Client: A lone arginine stands out in an otherwise uncharged site on my target, a TIGR00153 family protein from Methanosarcinaceae. The target sequence is MPFMRSVLDIFVDSPMVPLEQHAAKGIESVEALSEMMNAYLDGNDQEVDRLCKKIDQLEHEADKIKQKFRTELPASVVIQLDTTALLNFLKSQDSIANNAQDAAYWMTLRHGGDLPEQVKDEFRSLMIRTVECIKAYETVINGLKTLDSTSYSKIEVCKLIDIIPPIEELEHQTDLCETRILREVFRYEKEIGGAGVYHLSHLTKSISSIADKAASAADYLRRILSKKIGTKP

My starting minibinder has 82 residues: LSPRERRKQELDEQDDLELEVYNNAANQFIKAIQDLADALKSGKLSKEERRLAISLIIILTIMLGMVIAKIAAVIEEYEARQ

A model of the two together, with the target as the first chain:
Amino acid sequence: MPFMRSVLDIFVDSPMVPLEQHAAKGIESVEALSEMMNAYLDGNDQEVDRLCKKIDQLEHEADKIKQKFRTELPASVVIQLDTTALLNFLKSQDSIANNAQDAAYWMTLRHGGDLPEQVKDEFRSLMIRTVECIKAYETVINGLKTLDSTSYSKIEVCKLIDIIPPIEELEHQTDLCETRILREVFRYEKEIGGAGVYHLSHLTKSISSIADKAASAADYLRRILSKKIGTKP
Amino acid sequence: LSPRERRKQELDEQDDLELEVYNNAANQFIKAIQDLADALKSGKLSKEERRLAISLIIILTIMLGMVIAKIAAVIEEYEARQ
Repeated sequence: MPFMRSVLDIFVDSPMVPLEQHAAKGIESVEALSEMMNAYLDGNDQEVDRLCKKIDQLEHEADKIKQKFRTELPASVVIQLDTTALLNFLKSQDSIANNAQDAAYWMTLRHGGDLPEQVKDEFRSLMIRTVECIKAYETVINGLKTLDSTSYSKIEVCKLIDIIPPIEELEHQTDLCETRILREVFRYEKEIGGAGVYHLSHLTKSISSIADKAASAADYLRRILSKKIGTKP
Repeated sequence: LSPRERRKQELDEQDDLELEVYNNAANQFIKAIQDLADALKSGKLSKEERRLAISLIIILTIMLGMVIAKIAAVIEEYEARQ
């Protein structure tokens, strides 16, 4: 029935597939950032530059998915879901790639190989905790595929919601790492220099913001999912 | 920008994004209603297809009204912040 195409287009697309594709780019960018941090602390500037380009490309791809999502969201989704929460979820998730990109840029601006080992150890710790947080976030995002296949059954939604709170704890662990880094950076201020303190403080904030935004995105997703199972078709 | 000015800018940008999304949704409903009306005017629909098209126009019109209400709510929130 040709006249039904406009109607079917309103109801056909799941909003979660583009959001899952967007998440994958942010998650890949954090994995690349972890490799980049190792190269940075080892003083391998060539590998730092190569990985920065990779992270730039991933952010560009994520931006394209975000823009397409905003312009092509099916009207049925706008009516049926909490659109404000959905857009805030996307904004928080998009910040994962954006902060990975910012951190990557900070690492290209100054050589990291000569940093005090105590400072390097704290950056390794922060990056490990950030990757742990993003892997927990990835598990939540992978669960969205199961929700689509079960038509958002209450049991499957509740299972997914239950794995979100650990992300908030992992984000708290990155906050603790951020505090320790800043303490060590100031402890070695004379060796690092004032410009180095500025540089490392911004690098630290960019990395710590990744877990913060992942936790925020997971919380918005929890709100969307909780509202969906509370609302009858 | 001060923290207060930054917060206002962020809220204004969020409202602009929501209005864009709601406007796109309204246009989708309007397009579907127009296509259904054109099909009814064509004289080529069966009796069952005509009944379906009329029922869909009614449902889509109600949904369009819901989107317009969302647009109005965003505009009211924006104006209250000025």

Consultant: That is target Arg70. The binder's first helix runs from there past target Ala75 to Phe3, while its second covers target Phe11 and Ile79. All structures and outcomes here are computed predictions, not experimental measurements.

Client: Does binder Glu20→Met undermine the starting design's predicted binding?

Consultant: No, it builds on it. Glu20, in the first helix, only grazes target Thr71. Methionine rests against target Arg70, and binder Asn24 gains a hydrogen bond to the Thr71 backbone. Arginine's hydrocarbon stem probably suits a flexible, nonpolar neighbor. This design becomes the parent sequence, the baseline for comparison.

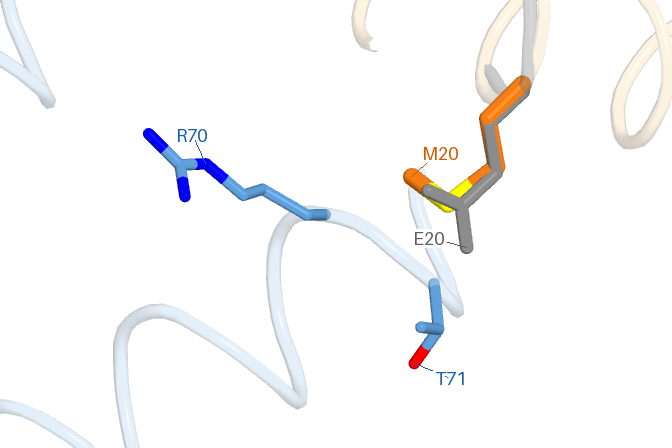
Glu20→Met beside target Arg70 and Thr71, with the old side chain gray, the new one orange and target residues blue. In every panel, a dashed line is a polar contact in that particular model; the text goes by what most predictions agree on, which may be fewer bonds.

Client: Tighter or looser predicted binding after Leu17→Pro?

Consultant: Much looser. Leu17 spans target Arg70 and Leu87, whereas proline reaches only Arg70. Nearby binder residues pick up contacts, but these apparently cannot make up for the lost leucine. Proline also lacks a backbone hydrogen-bond donor and may distort the first helix.

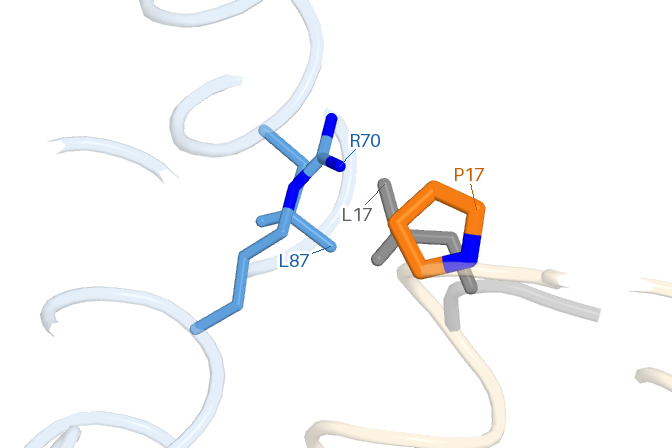
Leu17→Pro with target Arg70 and Leu87.

Client: Imagine a design differing from the parent sequence only by Glu18→Asp. How would its affinity compare?

Consultant: It is predicted to be lower. Glu18 both hydrogen-bonds to target Thr84 and lies against it. Aspartate keeps the bond but loses the packing, which suggests that glutamate's extra carbon matters.

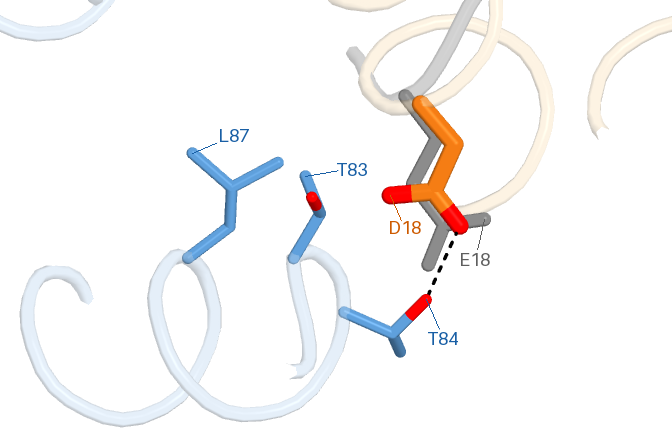
Glu18→Asp near target Thr83, Thr84 and Leu87.

Client: What is your verdict on Tyr22→Gln: a help, a hindrance or neither?

Consultant: Neither, by the predictions. Tyr22 covers target Val78 and Thr83. Glutamine exchanges that for a hydrogen bond to Thr83, and binder Glu18 adds bonds to Thr83 and the Thr84 backbone. Polar gains seem to offset lost packing. The parent sequence keeps Tyr22.

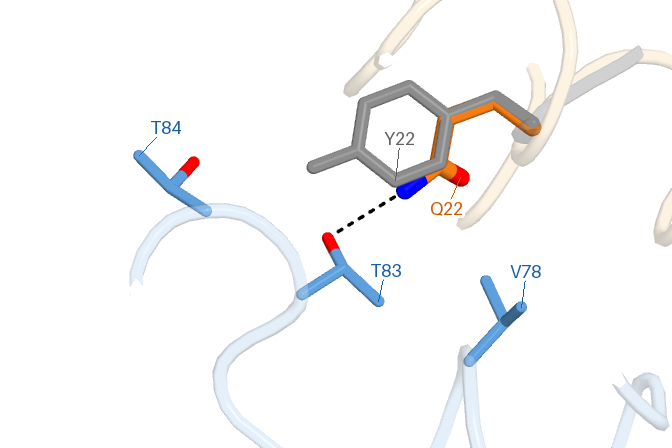
Tyr22→Gln with target Val78, Thr83 and Thr84.

Client: Is the effect of Leu45→Phe on predicted affinity positive, negative or null?

Consultant: Essentially null. Leu45, in the loop between the binder's helices, touches target Phe3. The ring reaches Met4 too, and other nonpolar contacts form, but binder Asp35 loses its hydrogen bond to target Ser6. These changes may cancel, and the substitution is not kept.

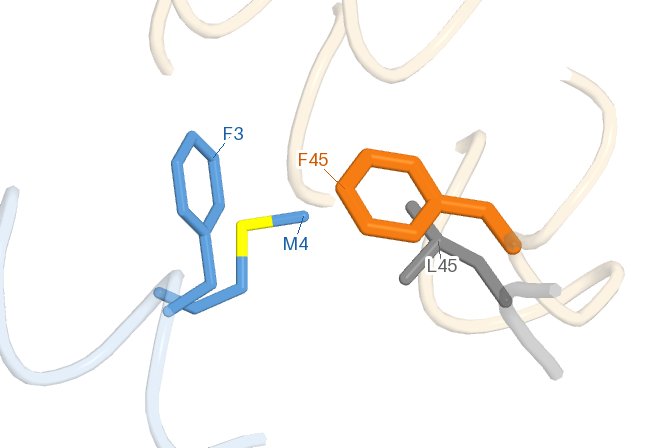
Leu45→Phe beside target Phe3 and Met4.

Client: How would you tag Val67→Arg: better, worse or tie?

Consultant: Far worse in predicted binding. Val67, in the second helix, sits against target Ile79. With arginine, no reliable binding arrangement emerges, so there are no new contacts to read. A long, charged side chain plausibly fits poorly against that hydrophobic surface.

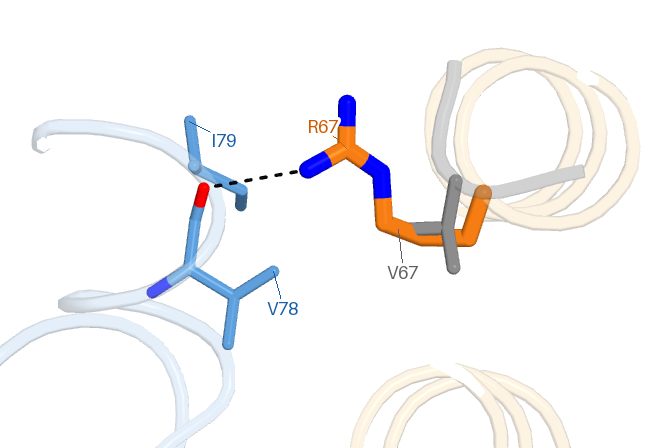
Val67→Arg near target Val78 and Ile79.

Client: Do Met20→Glu and Gly65→Gln together undermine the parent sequence?

Consultant: Yes, predicted binding weakens. Position 20 gives up target Arg70 and again just brushes Thr71, while binder Glu49 loses target Met1. Position 65 makes no consistent contact with either residue. Losing methionine is the likely cause, given its earlier benefit alone, though Gln65 could contribute.

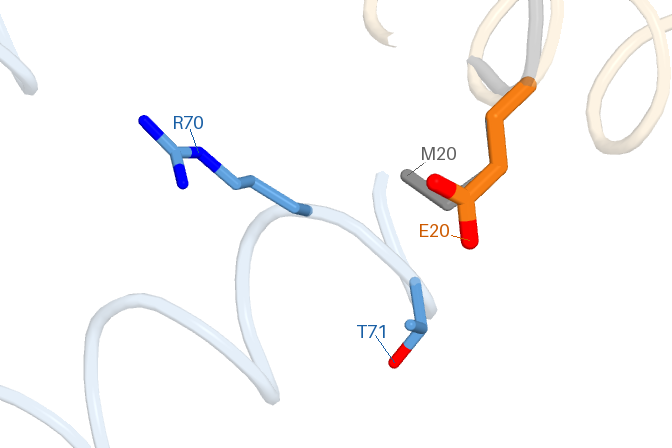
Met20→Glu with target Arg70 and Thr71.

Client: Tighter or looser with Ala32→Glu and Leu52→Met?

Consultant: Neither, really, as modelled. Ala32 nestles against target Ser6 and Val7; glutamate keeps Val7 and hydrogen-bonds to Ser6. Met52 settles onto target Met4, which leucine hardly reaches. However, binder Asp35 loses its own Ser6 bond, and binder Leu36 and Leu60 lose target Val7 and Phe11, respectively. It looks like an even trade, and the parent sequence stays.

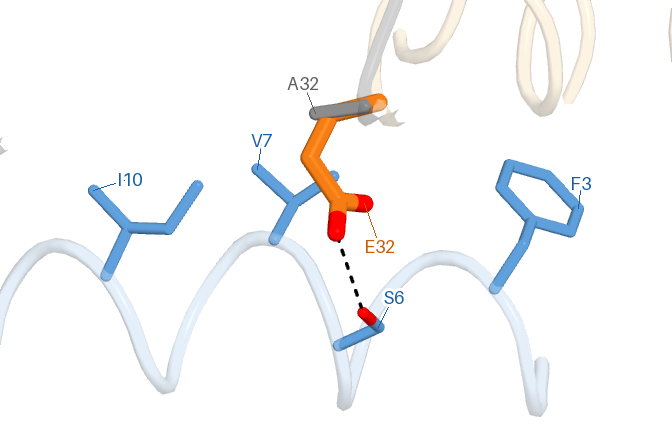
Ala32→Glu near target Phe3, Ser6, Val7 and Ile10.

Client: Suppose the only differences are Gln14→Arg and Gln28→Leu. How does affinity compare?

Consultant: It is predicted to be far lower, with no trustworthy complex. Gln14 only skims target Thr84, Leu87 and Asn88. Gln28, however, fits against target Ile10, Pro74 and Ala75 and hydrogen-bonds to the backbone of Leu73 and Ala75. Leucine's side chain cannot make those bonds, which makes it a suspect, but Arg14 may share the blame.

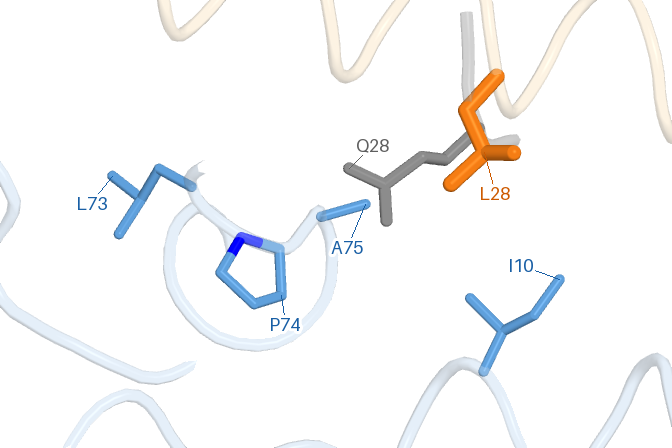
Gln28→Leu with target Ile10, Leu73, Pro74 and Ala75.

Client: Are Asp35→Asn and Met66→Trp a help, a hindrance or neither?

Consultant: Neither; expected affinity is about the same. Asparagine preserves the hydrogen bond to target Ser6, so that bond seems not to need a charge. Tryptophan leans on target Ile79 as methionine does, while binder Met63 gains that contact and Val67 loses it. Neither substitution is carried forward.

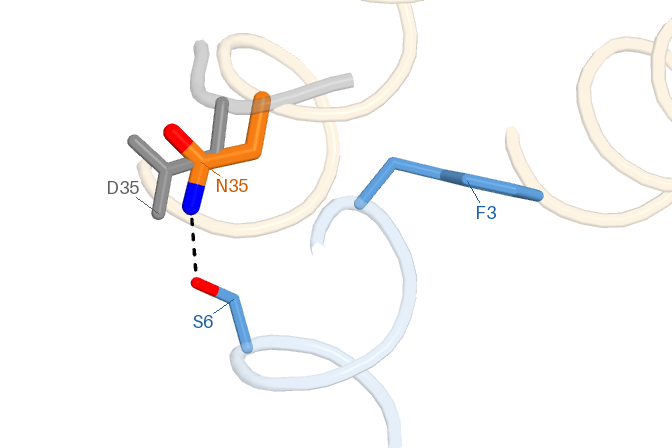
Asp35→Asn beside target Phe3 and Ser6.

Client: Positive, negative or null for Leu17→Phe with Gln28→His?

Consultant: Strongly negative for predicted affinity, and the binder has no dependable placement. Phenylalanine may crowd the space Leu17 fills between target Arg70 and Leu87. Histidine's rigid ring may miss the target backbone that Gln28 bonds to. The two effects cannot be separated.

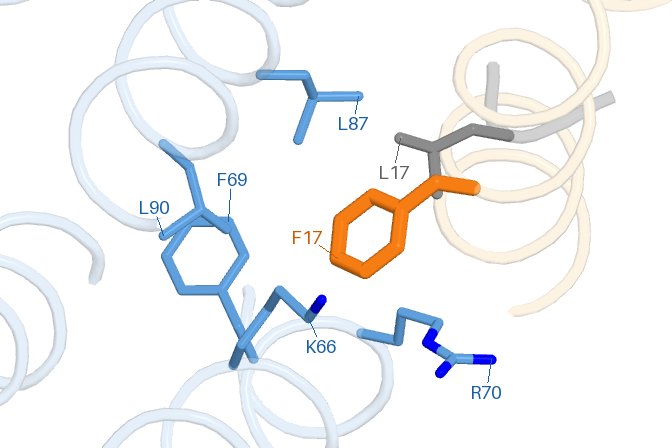
Leu17→Phe among target Lys66, Phe69, Arg70, Leu87 and Leu90.

Client: Better, worse or tie for Ala25→Gly?

Consultant: Worse, the predictions say. Ala25's methyl group tucks against target Ala75 and Val78, whereas glycine scarcely meets Ala75. Removing the methyl probably leaves a gap, and glycine also tends to destabilize helices.

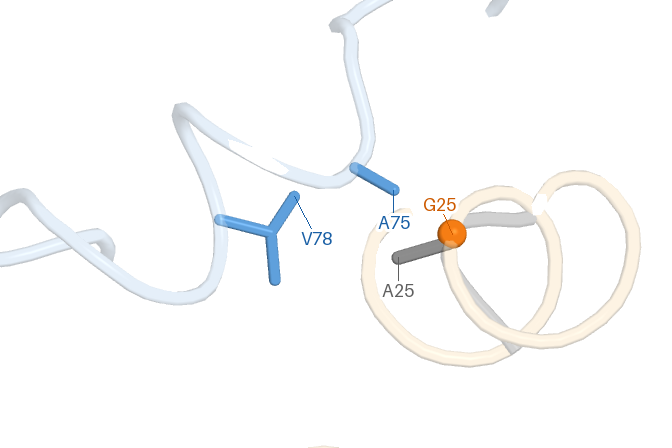
Ala25→Gly beside target Ala75 and Val78.

Client: Does pairing Gln14→Tyr with Tyr22→Phe undermine predicted binding?

Consultant: Yes, it does. Unlike the loosely placed glutamine, Tyr14 lies against target Thr84 and Asn88 and hydrogen-bonds to the Thr84 backbone. Phe22 retains target Val78 and Thr83. These contacts look favorable and do not explain the decline.

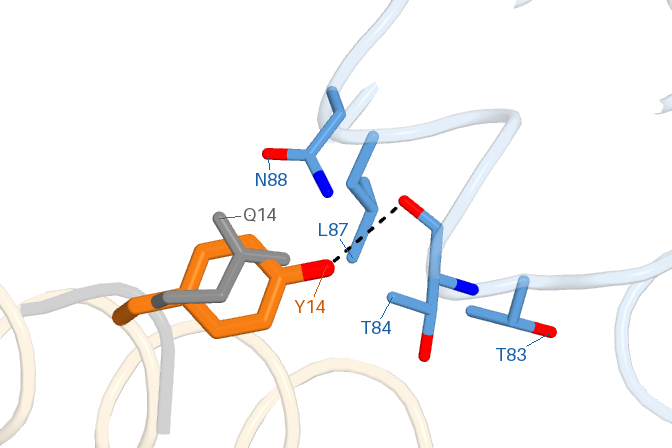
Gln14→Tyr near target Thr83, Thr84, Leu87 and Asn88.

Client: Tighter or looser after Met63→Ile?

Consultant: Much looser, as computed. Isoleucine keeps methionine's contact with target Phe11 and adds Ile79. Despite other gains, binder Met66 loses Ile79, Gln28 loses target Pro74, and Asp35 loses its bond to target Ser6. A stiffer, branched side chain in the second helix may shift how both helices sit.

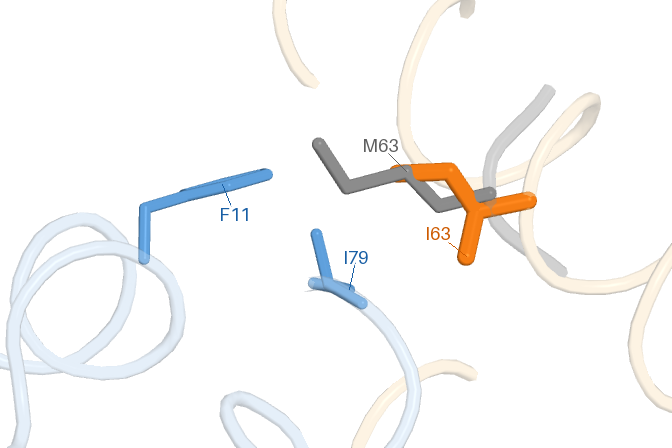
Met63→Ile with target Phe11 and Ile79.

Client: Picture the parent sequence with just Gln14→Phe and Tyr22→Phe. How would affinity compare?

Consultant: Predicted affinity is higher. Phe14 packs against target Thr84, Leu87 and Asn88, all of which glutamine merely skims, and Phe22 keeps Val78 and Thr83. The earlier Tyr14 design also has Phe22, so the difference between those two comes from position 14. Tyrosine's hydroxyl perhaps holds the ring away from Leu87. Phe22's own effect is unknown, but both substitutions join the parent sequence.

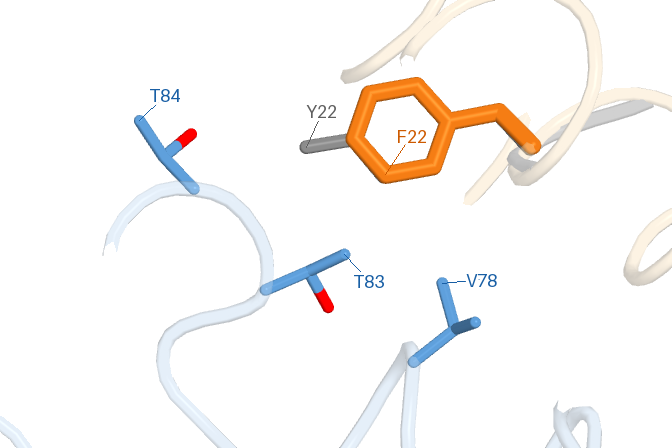
Tyr22→Phe beside target Val78, Thr83 and Thr84.

Client: What is your verdict on Phe29→Leu with Ala69→Pro?

Consultant: A help to predicted binding. Leu29 keeps phenylalanine's contacts with target Ile10 and Ala75 but releases Ile79. Binder Leu56 now meets target Val7, and Leu60 meets Ile10 and Phe11. Position 69 has no lasting target contact before or after. A smaller residue at 29 or a proline bend could let the second helix settle closer, so neither gets sole credit. Both are kept.

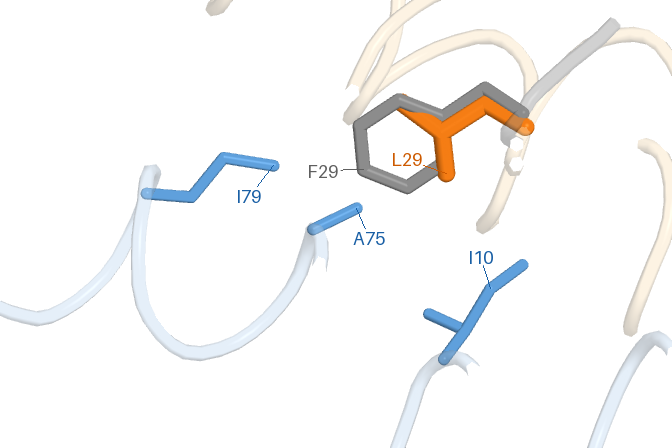
Phe29→Leu with target Ile10, Ala75 and Ile79.

Client: Which design is best overall?

Consultant: That one, carrying Gln14→Phe, Glu20→Met, Tyr22→Phe, Phe29→Leu and Ala69→Pro. Its interface is confidently modelled, and it is predicted to bind far better than the starting design. Its sequence is LSPRERRKQELDEFDDLELMVFNNAANQLIKAIQDLADALKSGKLSKEERRLAISLIIILTIMLGMVIPKIAAVIEEYEARQ

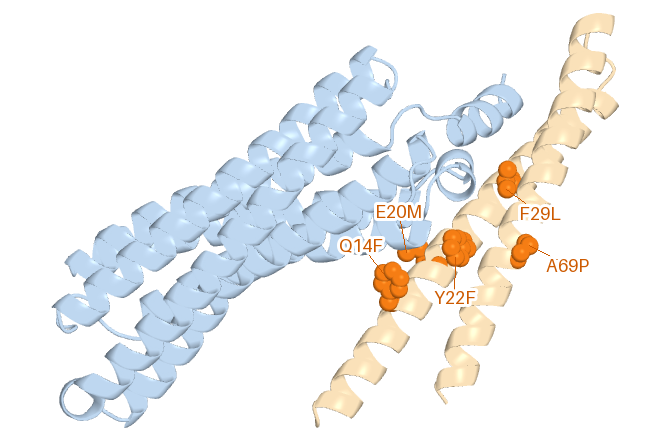
The whole final complex, with the target pale blue, the binder pale orange and side chains that differ from the start as orange spheres.

Client: So what does this target want from a binder?

Consultant: The predictions favor a largely nonpolar face with a few well-placed hydrogen bonds. Around target Arg70 and Leu87, they favor Phe14, Leu17 and Met20 on the binder, with Glu18 long enough to both bond to and pack against target Thr84. In the middle, binder Ala25 supplies a methyl for target Ala75 and Val78, and Gln28 bonds to the target backbone. Binder Leu29, Leu56, Leu60, Met63 and Val67 cover the hydrophobic patch of target Val7, Ile10, Phe11 and Ile79. Binder positions 22, 32, 35, 45, 52 and 66 appear more forgiving.

The predictions argue against proline at binder position 17, shortening Glu18 or Ala25, isoleucine at 63 and arginine at 67. Tyrosine at 14 fares worse than phenylalanine, and replacing Gln28 looks risky, although that evidence comes only from paired substitutions. Extra contacts alone do not ensure better predicted binding, especially when existing ones are lost.